Client: The target is the bacterial ribonuclease VapC: MFDTDVLIWALRGNQRSAKTIDGAESLEVSIINYMELLQGGRNKNERHMIRAFLGDLGFNILPLSENIGHRAGIYMEQYSLKAELGIADALIAATAVERGLLLCTGNAKHYRNIEGVSLQVFRP

The starting nanobody, numbered sequentially along its chain, is: QVQLQESGGGLVQPGGSLRLSCAASGTNLMFKIMGWYRQAPGKERELVASIAVLGNTKYAESVEGRFTISRDNVKNTLYLQMNSLKPEDTAMYYCRDLISDSWGQGTQVTVSS

Modelled complex:
């Protein structure tokens, strides 16, 4: 599962992130990652290109579930003050854990202390 | 099946201009990280310019300010506008899809008086 920052680097021409995506056995993002990508789109054309990129490469956009919502709630109770865990990061981490997926991220600081999260640390 | 075909090379005087084209089939360039590389005789291929999915460009220091990479999504074609050409720009020029590592056959650019 790919975090938002890895996708942004690939979309903006980082070759290392593009090679990492090309080499992946399966391509997953959470619906939260998708929404963050769209929010980061500066105009209609960028948002179109983001959607087309995900569709063309065959990314699976993973929905939220009751279990993901519950787990993210527990993560906020445990980590929001200590680790400054944001709502988006909690939902992303909960999606990765509930789906049994490794989370590829360049921002491991947000996730390294969260119980059950398996990380692939990405450096651009 | 991805196929890339370069055109627009030729002989030009120093200070002149050329526009290279790379026509693609079997892929949509709009959703790719595309690049132009060049190889002078006896040298390794070097990156000249690249363009990302969101339109961000990157240039080799030796060509920055003189060369412009662009693409036409309607024609599915990558371009390299080369201005203020120098003898050092003499090379075979290749277009490349960086994600799939696909290359074109190349087009020769020769800058000589």
């Amino acid at each position: 599962m790919f975090d938002t920052d890895v996708l942004i680097w690939a979309l903006r021409g980082n070759q290392r992130s593009a090679k990492t995506i090309d080499g992946a056995e399966s391509l997953e993002v959470s619906i939260i990652n998708y929404m963050e990508l769209l929010q980061g789109g500066r105009n209609k054309n960028e948002r179109h290109m983001i959607r087309a990129f995900l569709g063309d490469l065959g990314f699976n956009i993973l929905p939220l579930s009751e279990n993901i919502g519950h787990r993210a709630g527990i993560y906020m109770e445990q980590y929001s003050l200590k680790a400054e865990l944001g709502i988006a990061d909690a939902l992303i981490a909960a999606t990765a854990v509930e789906r049994g997926l490794l989370l590829c991220t360049g921002n491991a600081k947000h996730y390294r202390n969260i119980e059950g999260v398996s990380l692939q640390v990405f450096r651009p | 099946q991805v196929q890339l075909q370069e055109s627009g090379g030729g002989l030009v005087q120093p200070g002149g201009s050329l526009r290279l084209s790379c026509a693609a089939s079997g892929t949509n360039l709009m959703f790719k990280i595309m690049g132009w590389y060049r190889q002078a005789p006896g040298k390794e291929r070097e990156l000249v310019a690249s363009i990302a999915v969101l339109g961000n460009t990157k240039y080799a220091e030796s060509v920055e300010g003189r060369f412009t990479i662009s693409r036409d999504n309607v024609k599915n074609t990558l371009y390299l506008q080369m201005n203020s050409l120098k003898p050092e720009d003499t090379a075979m020029y290749y277009c490349r899809d960086l994600i799939s590592d696909s290359w074109g056959q190349g087009t020769q650019v020769t800058v000589s008086s």

Consultant: All structures and binding outcomes here are computed, not measured.

Client: The binder's Phe31, in CDR1, rests against the target's Met49, Ala52 and Asp56. Is binding worse or better with Phe31→Tyr?

Consultant: Worse, by prediction, and no reliable pose emerges. The added hydroxyl may be hard to accommodate against this partly nonpolar patch.

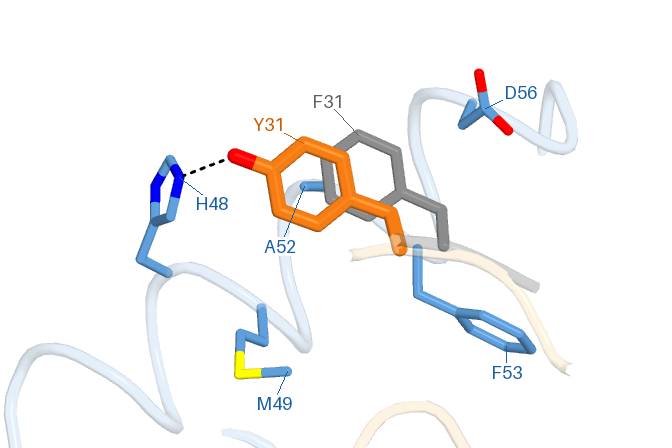
Phe31→Tyr near the target's Met49, Ala52 and Asp56, with the old side chain gray, the new one orange and target residues blue. Throughout, dashed lines are the polar contacts of just the one model drawn; the text goes by what most predictions agree on, which may be fewer bonds.

Client: Ile33, also in CDR1, touches the target's Gly13. My colleague thinks Ile33→Gly weakens binding. Is that true?

Consultant: The prediction agrees, and the docking becomes uncertain. With glycine on both sides, there is probably no side chain to fill the gap.

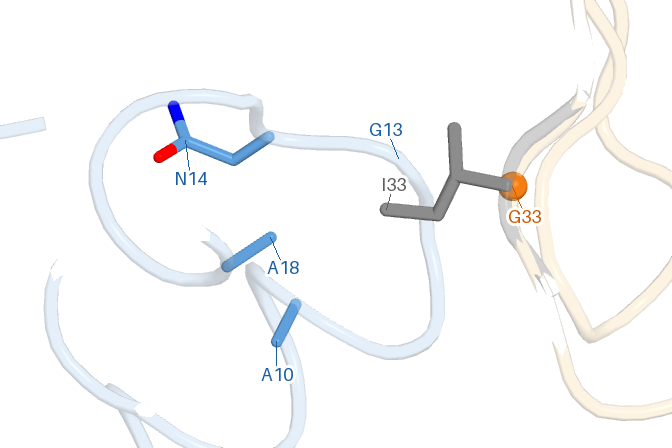
Ile33→Gly overlaid on the earlier pose, near the target's Gly13 and Asn14.

Client: In CDR2, Leu54 packs against the target's Leu11 and shares a backbone hydrogen bond with it. Say what Leu54→Glu does.

Consultant: It loosens the modelled interaction, leaving no dependable pose. A carboxylate is likely a poor partner for a leucine.

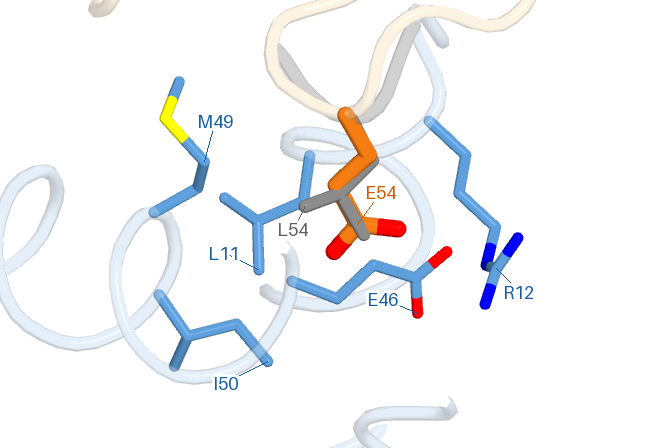
Leu54→Glu overlaid on the earlier pose, near the target's Leu11, Arg12 and Glu46.

Client: Leu98, in CDR3, lies against the target's Gln15. Is this binder improved by Leu98→Met?

Consultant: It appears not; predicted binding worsens and the placement is unreliable. The contacts don't explain why so mild a swap hurts here.

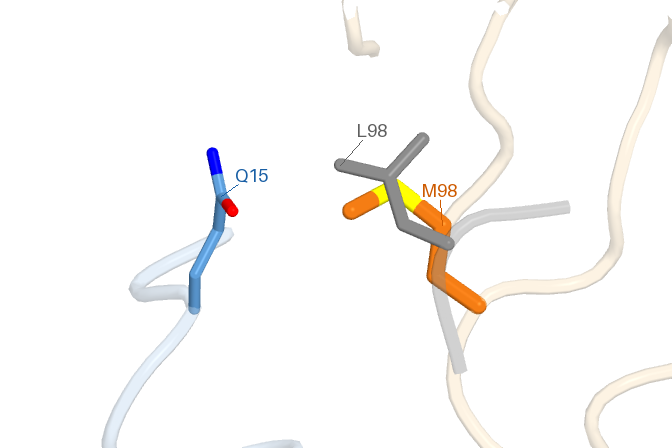
Leu98→Met beside the target's Gln15.

Client: Back to Ile33 and the target's Gly13. Is it correct that the Ile33→Ser variant outperforms the working design?

Consultant: No, it is predicted to underperform, with no settled pose. Like glycine, serine probably offers too little nonpolar bulk.

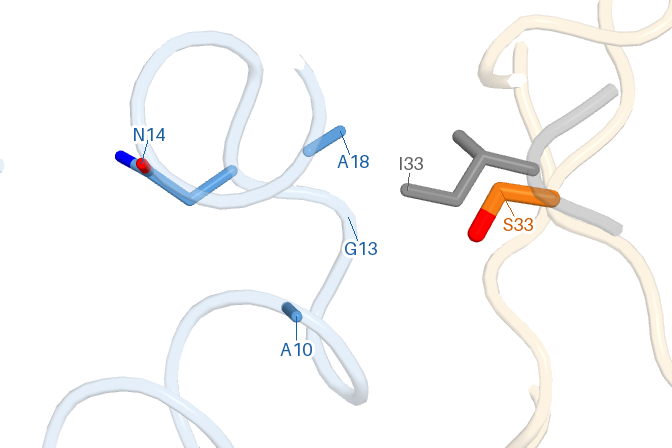
Ile33→Ser near the target's Gly13 and Asn14.

Client: The binder's Ala52, in CDR2, touches the target's Arg12, next to Ile33's partner Gly13. With Ile33→Tyr + Ala52→Tyr, do we lose affinity?

Consultant: Yes, predicted affinity falls, and the complex is poorly defined. Two large rings may crowd this target loop, though neither can be blamed individually.

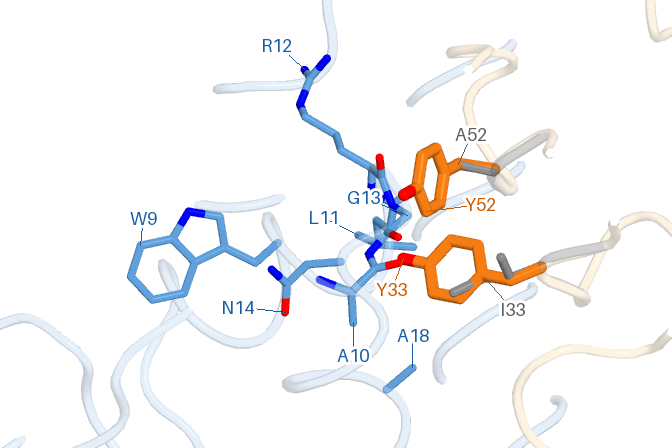
Ile33→Tyr + Ala52→Tyr overlaid on the earlier pose, near the target's Arg12 and Gly13.

Client: Ile99, in CDR3, contacts the target's Ala18, while Ile33 still meets Gly13. Is binding worse or better with Ile33→Leu + Ile99→Thr?

Consultant: Far better in the prediction, so this becomes the working design. Leu33 keeps the target's Gly13 and adds Gln15; Thr99 keeps Ala18 and adds Asp22. Leucine's shape may fit the loop better, and threonine's hydroxyl may suit an acidic neighbor, but their contributions can't be separated.

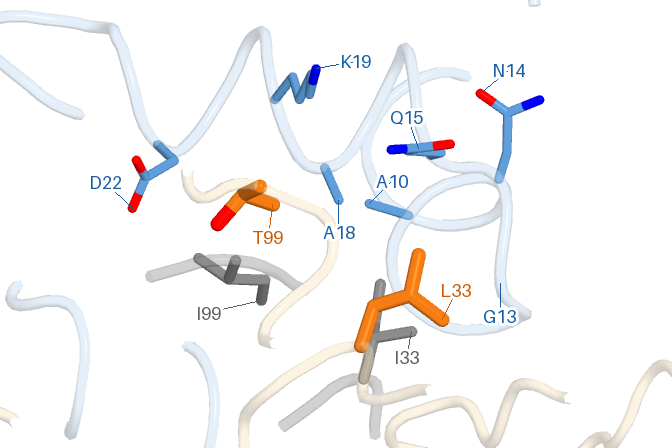
Ile33→Leu + Ile99→Thr near the target's Gly13, Gln15, Ala18 and Asp22.

Client: Leu54 now touches the target's Leu11, Arg12 and Glu46, and Leu98 touches Gln15. My colleague expects Leu54→His + Leu98→Ile to bind more poorly. Your opinion?

Consultant: Much more poorly, the prediction says, with no trustworthy pose. Histidine's polarity or isoleucine's branching near the backbone could each disturb the packing.

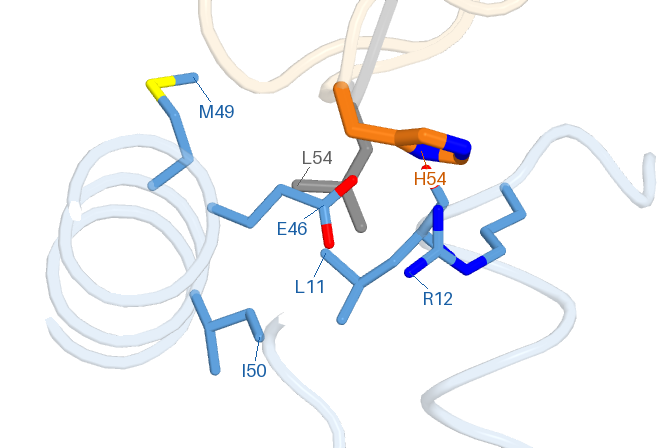
Leu54→His overlaid on the earlier pose, near the target's Leu11, Arg12 and Glu46.

Client: Val53, in CDR2, packs against the target's Leu11 and Phe53. Say what Val53→Met does.

Consultant: It greatly loosens the predicted interaction, and the docking is uncertain. Methionine is also hydrophobic, so its length is the likelier problem in a spot that fits valine.

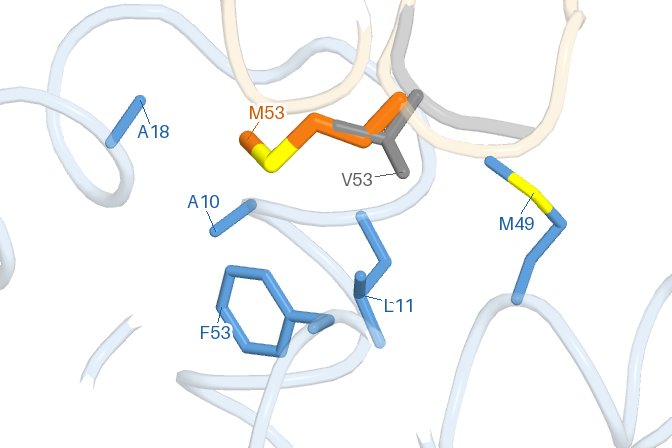
Val53→Met near the target's Leu11, Met49 and Phe53.

Client: Is the binder improved by Leu98→Glu, at the contact with the target's Gln15?

Consultant: It appears not; modelled binding is far worse, without a credible pose. Covering Gln15 with a charged group may cost more in lost hydration than it returns.

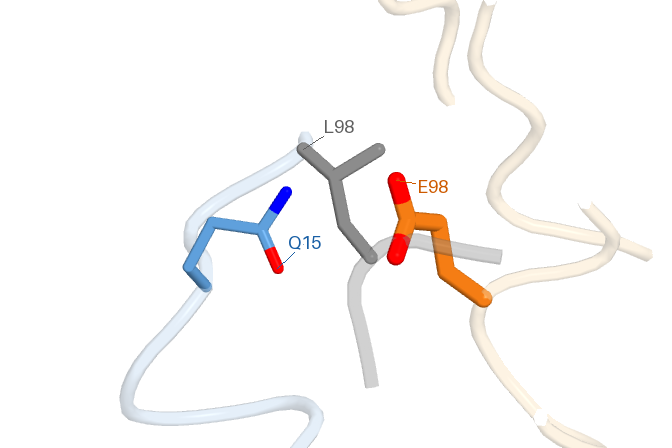
Leu98→Glu beside the target's Gln15.

Client: Asn56, in CDR2, leans on the target's Arg12. Is it correct that Asn56→Arg outperforms the working design?

Consultant: No, it is predicted to underperform badly, and its placement is unresolved. A positive charge beside the target's Arg12 is probably repelled.

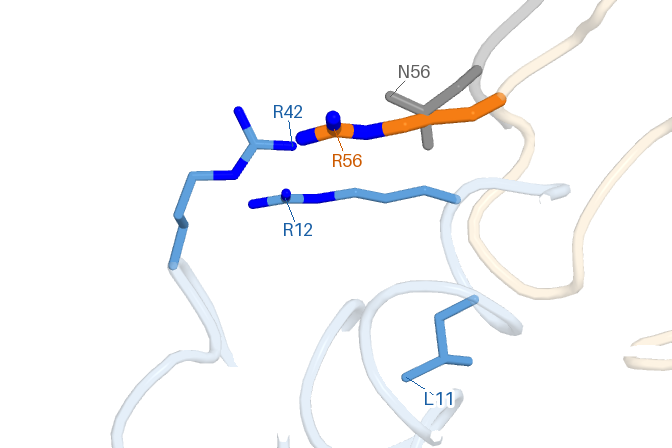
Asn56→Arg near the target's Arg12 and Arg42.

Client: Leu33 covers the target's Gly13 and Gln15, and Thr99 meets Ala18 and Asp22. With Leu33→Phe + Thr99→Met, do we lose affinity?

Consultant: Yes, predicted affinity falls sharply, and no convincing complex forms. Both side chains grow, so crowding is plausible, though either could be responsible.

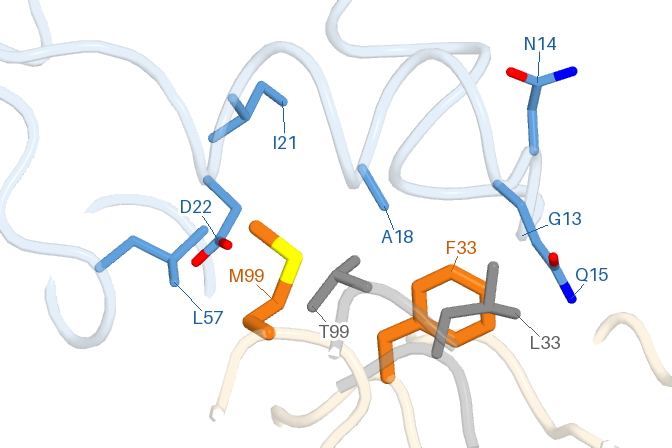
Leu33→Phe + Thr99→Met near the target's Gly13, Gln15, Ala18 and Asp22.

Client: Is binding worse or better with Leu98→Tyr, again facing the target's Gln15?

Consultant: Far worse, as modelled, with no reliable pose. A broad, rigid ring may not fit where leucine does.

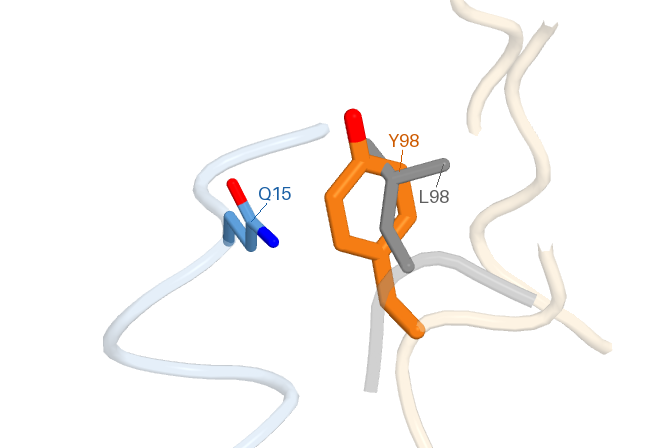
Leu98→Tyr overlaid on the earlier pose, beside the target's Gln15.

Client: My colleague thinks Asn56→Asp, at the contact with the target's Arg12, weakens binding. Is that true?

Consultant: No, it is predicted to bind far more strongly, and it becomes the working design. The binder's Asp56 still packs against Arg12 and now forms salt bridges with both that residue and the target's Arg42. Aspartate is about the size of asparagine, so charge is the likely cause, which also fits the arginine result.

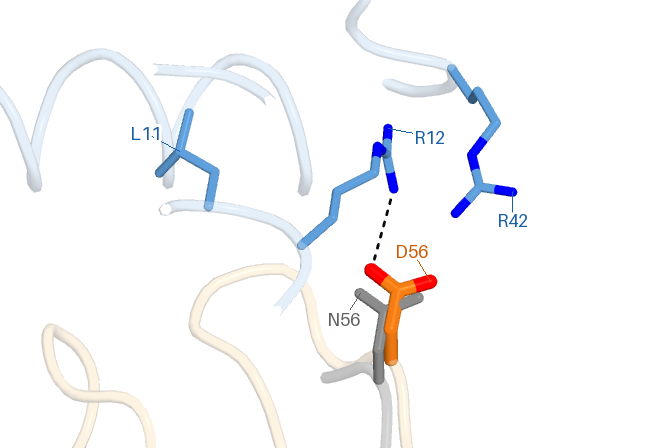
Asn56→Asp near the target's Arg12 and Arg42.

Client: The binder's Asp56 bridges those arginines, and Leu98 now has a backbone hydrogen bond to the target's Gln15 besides packing on it. Say what Asp56→Thr + Leu98→Ser does.

Consultant: It greatly loosens the computed interaction and leaves the pose in doubt. Threonine cannot make salt bridges, and serine offers little packing surface; both losses may matter.

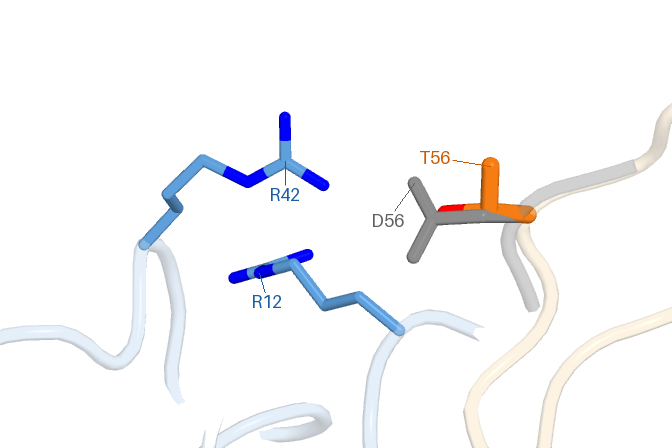
Asp56→Thr overlaid on the earlier pose, near the target's Arg12 and Arg42.

Client: Is the binder improved by Leu98→Thr alone, at that same Gln15 contact?

Consultant: It appears not; predicted binding worsens. Thr98 still touches the target's Gln15, but the backbone hydrogen bond disappears, as does a salt bridge from the binder's Asp101 to the target's Lys19. The shorter, branched side chain may shift CDR3.

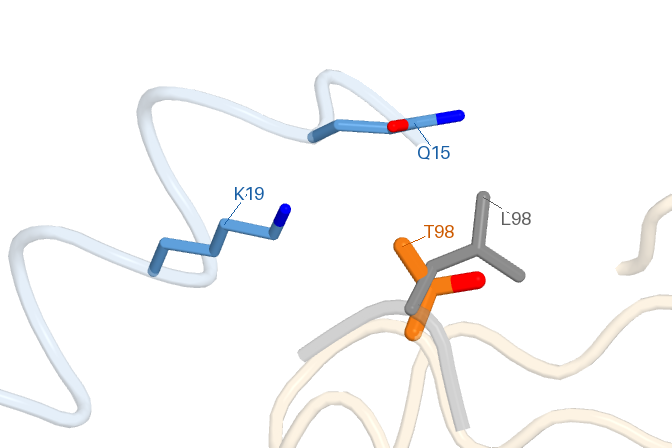
Leu98→Thr near the target's Gln15 and Lys19.

Client: With Leu98 still packed and hydrogen-bonded against the target's Gln15, is it correct that Leu98→Met outperforms the present working design?

Consultant: Yes, it is predicted to, and it becomes the working design. Met98 keeps both interactions, so the contacts don't explain the gain. The same edit hurt the starting design; perhaps flexible methionine helps only once Leu33, Thr99 and Asp56 have settled the binder's position.

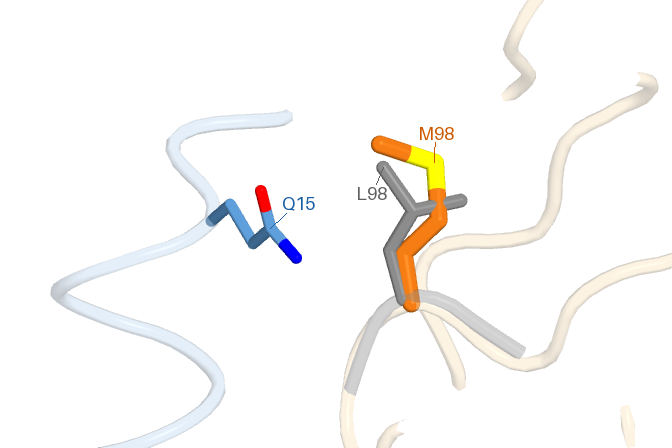
Leu98→Met beside the target's Gln15.

Client: Leu33 touches the target's Gly13 and Gln15, and Asp101, in CDR3, pairs with its Lys19. With Leu33→Met + Asp101→Trp, do we lose affinity?

Consultant: Yes, predicted affinity drops steeply. Met33 keeps leucine's partners, but Trp101 only grazes Lys19, which Thr99 now touches. The binder's Lys32 also loses a salt bridge to the target's Asp22, and the binder's Asp56 stops packing on Arg12. Losing charge pairs is a plausible cause, though neither edit is isolated.

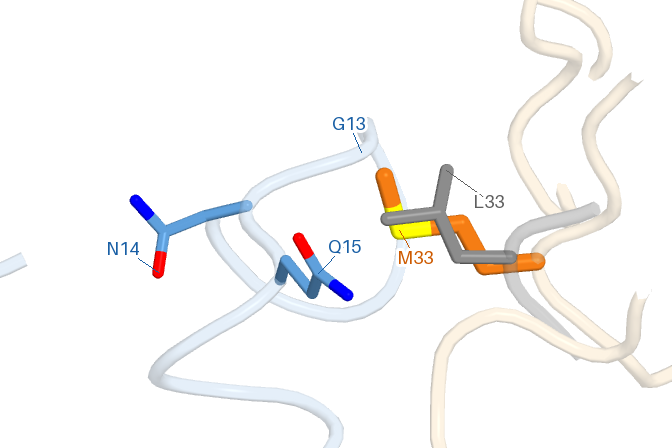
Leu33→Met near the target's Gly13, Asn14 and Gln15.

Client: Which design comes out best overall?

Consultant: The one carrying Ile33→Leu + Asn56→Asp + Leu98→Met + Ile99→Thr. It has a confidently modelled interface and is predicted to bind far better than the start: QVQLQESGGGLVQPGGSLRLSCAASGTNLMFKLMGWYRQAPGKERELVASIAVLGDTKYAESVEGRFTISRDNVKNTLYLQMNSLKPEDTAMYYCRDMTSDSWGQGTQVTVSS

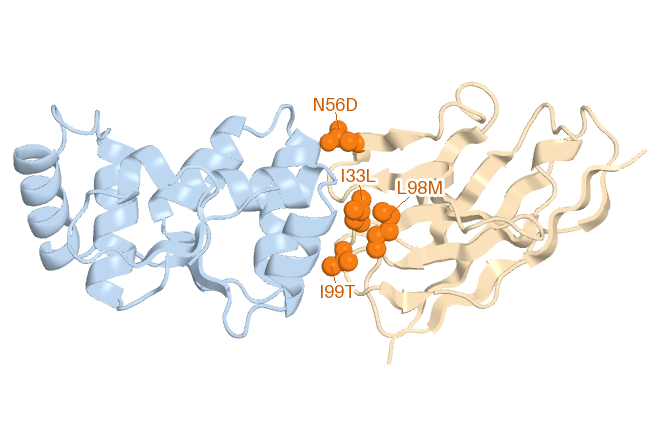
The whole final complex, target pale blue and binder pale orange, with side chains that differ from the start as orange spheres.

Client: What does this target want from a binder?

Consultant: The predictions favor nonpolar side chains of closely matched size, flanked by complementary charges. In CDR2, Val53 and Leu54 make backbone hydrogen bonds to the target's Leu11 and pack around it, with Val53 reaching Phe53 and Leu54 reaching Arg12, Glu46 and Ile50. In CDR1, Met30 meets the target's Met49, Phe31 covers its Ala52, Phe53 and Asp56, and Leu33 lies over Gly13 and Gln15.

The clearest single gain is aspartate at binder position 56, facing the target's Arg12 and Arg42. The binder's Lys32 and Asp101 add salt bridges to the target's Asp22 and Lys19. In CDR3, the predictions favor Thr99, tested only alongside Leu33, and leucine or methionine at 98 against the target's Gln15, depending on the rest of the design.

They disfavor tyrosine at binder position 31, tiny residues at 33, the longer methionine at 53, glutamate at 54, arginine at 56, and glutamate, tyrosine or threonine at 98. Aromatic rings at 33, 52 and 101 also fare poorly, though only in paired edits.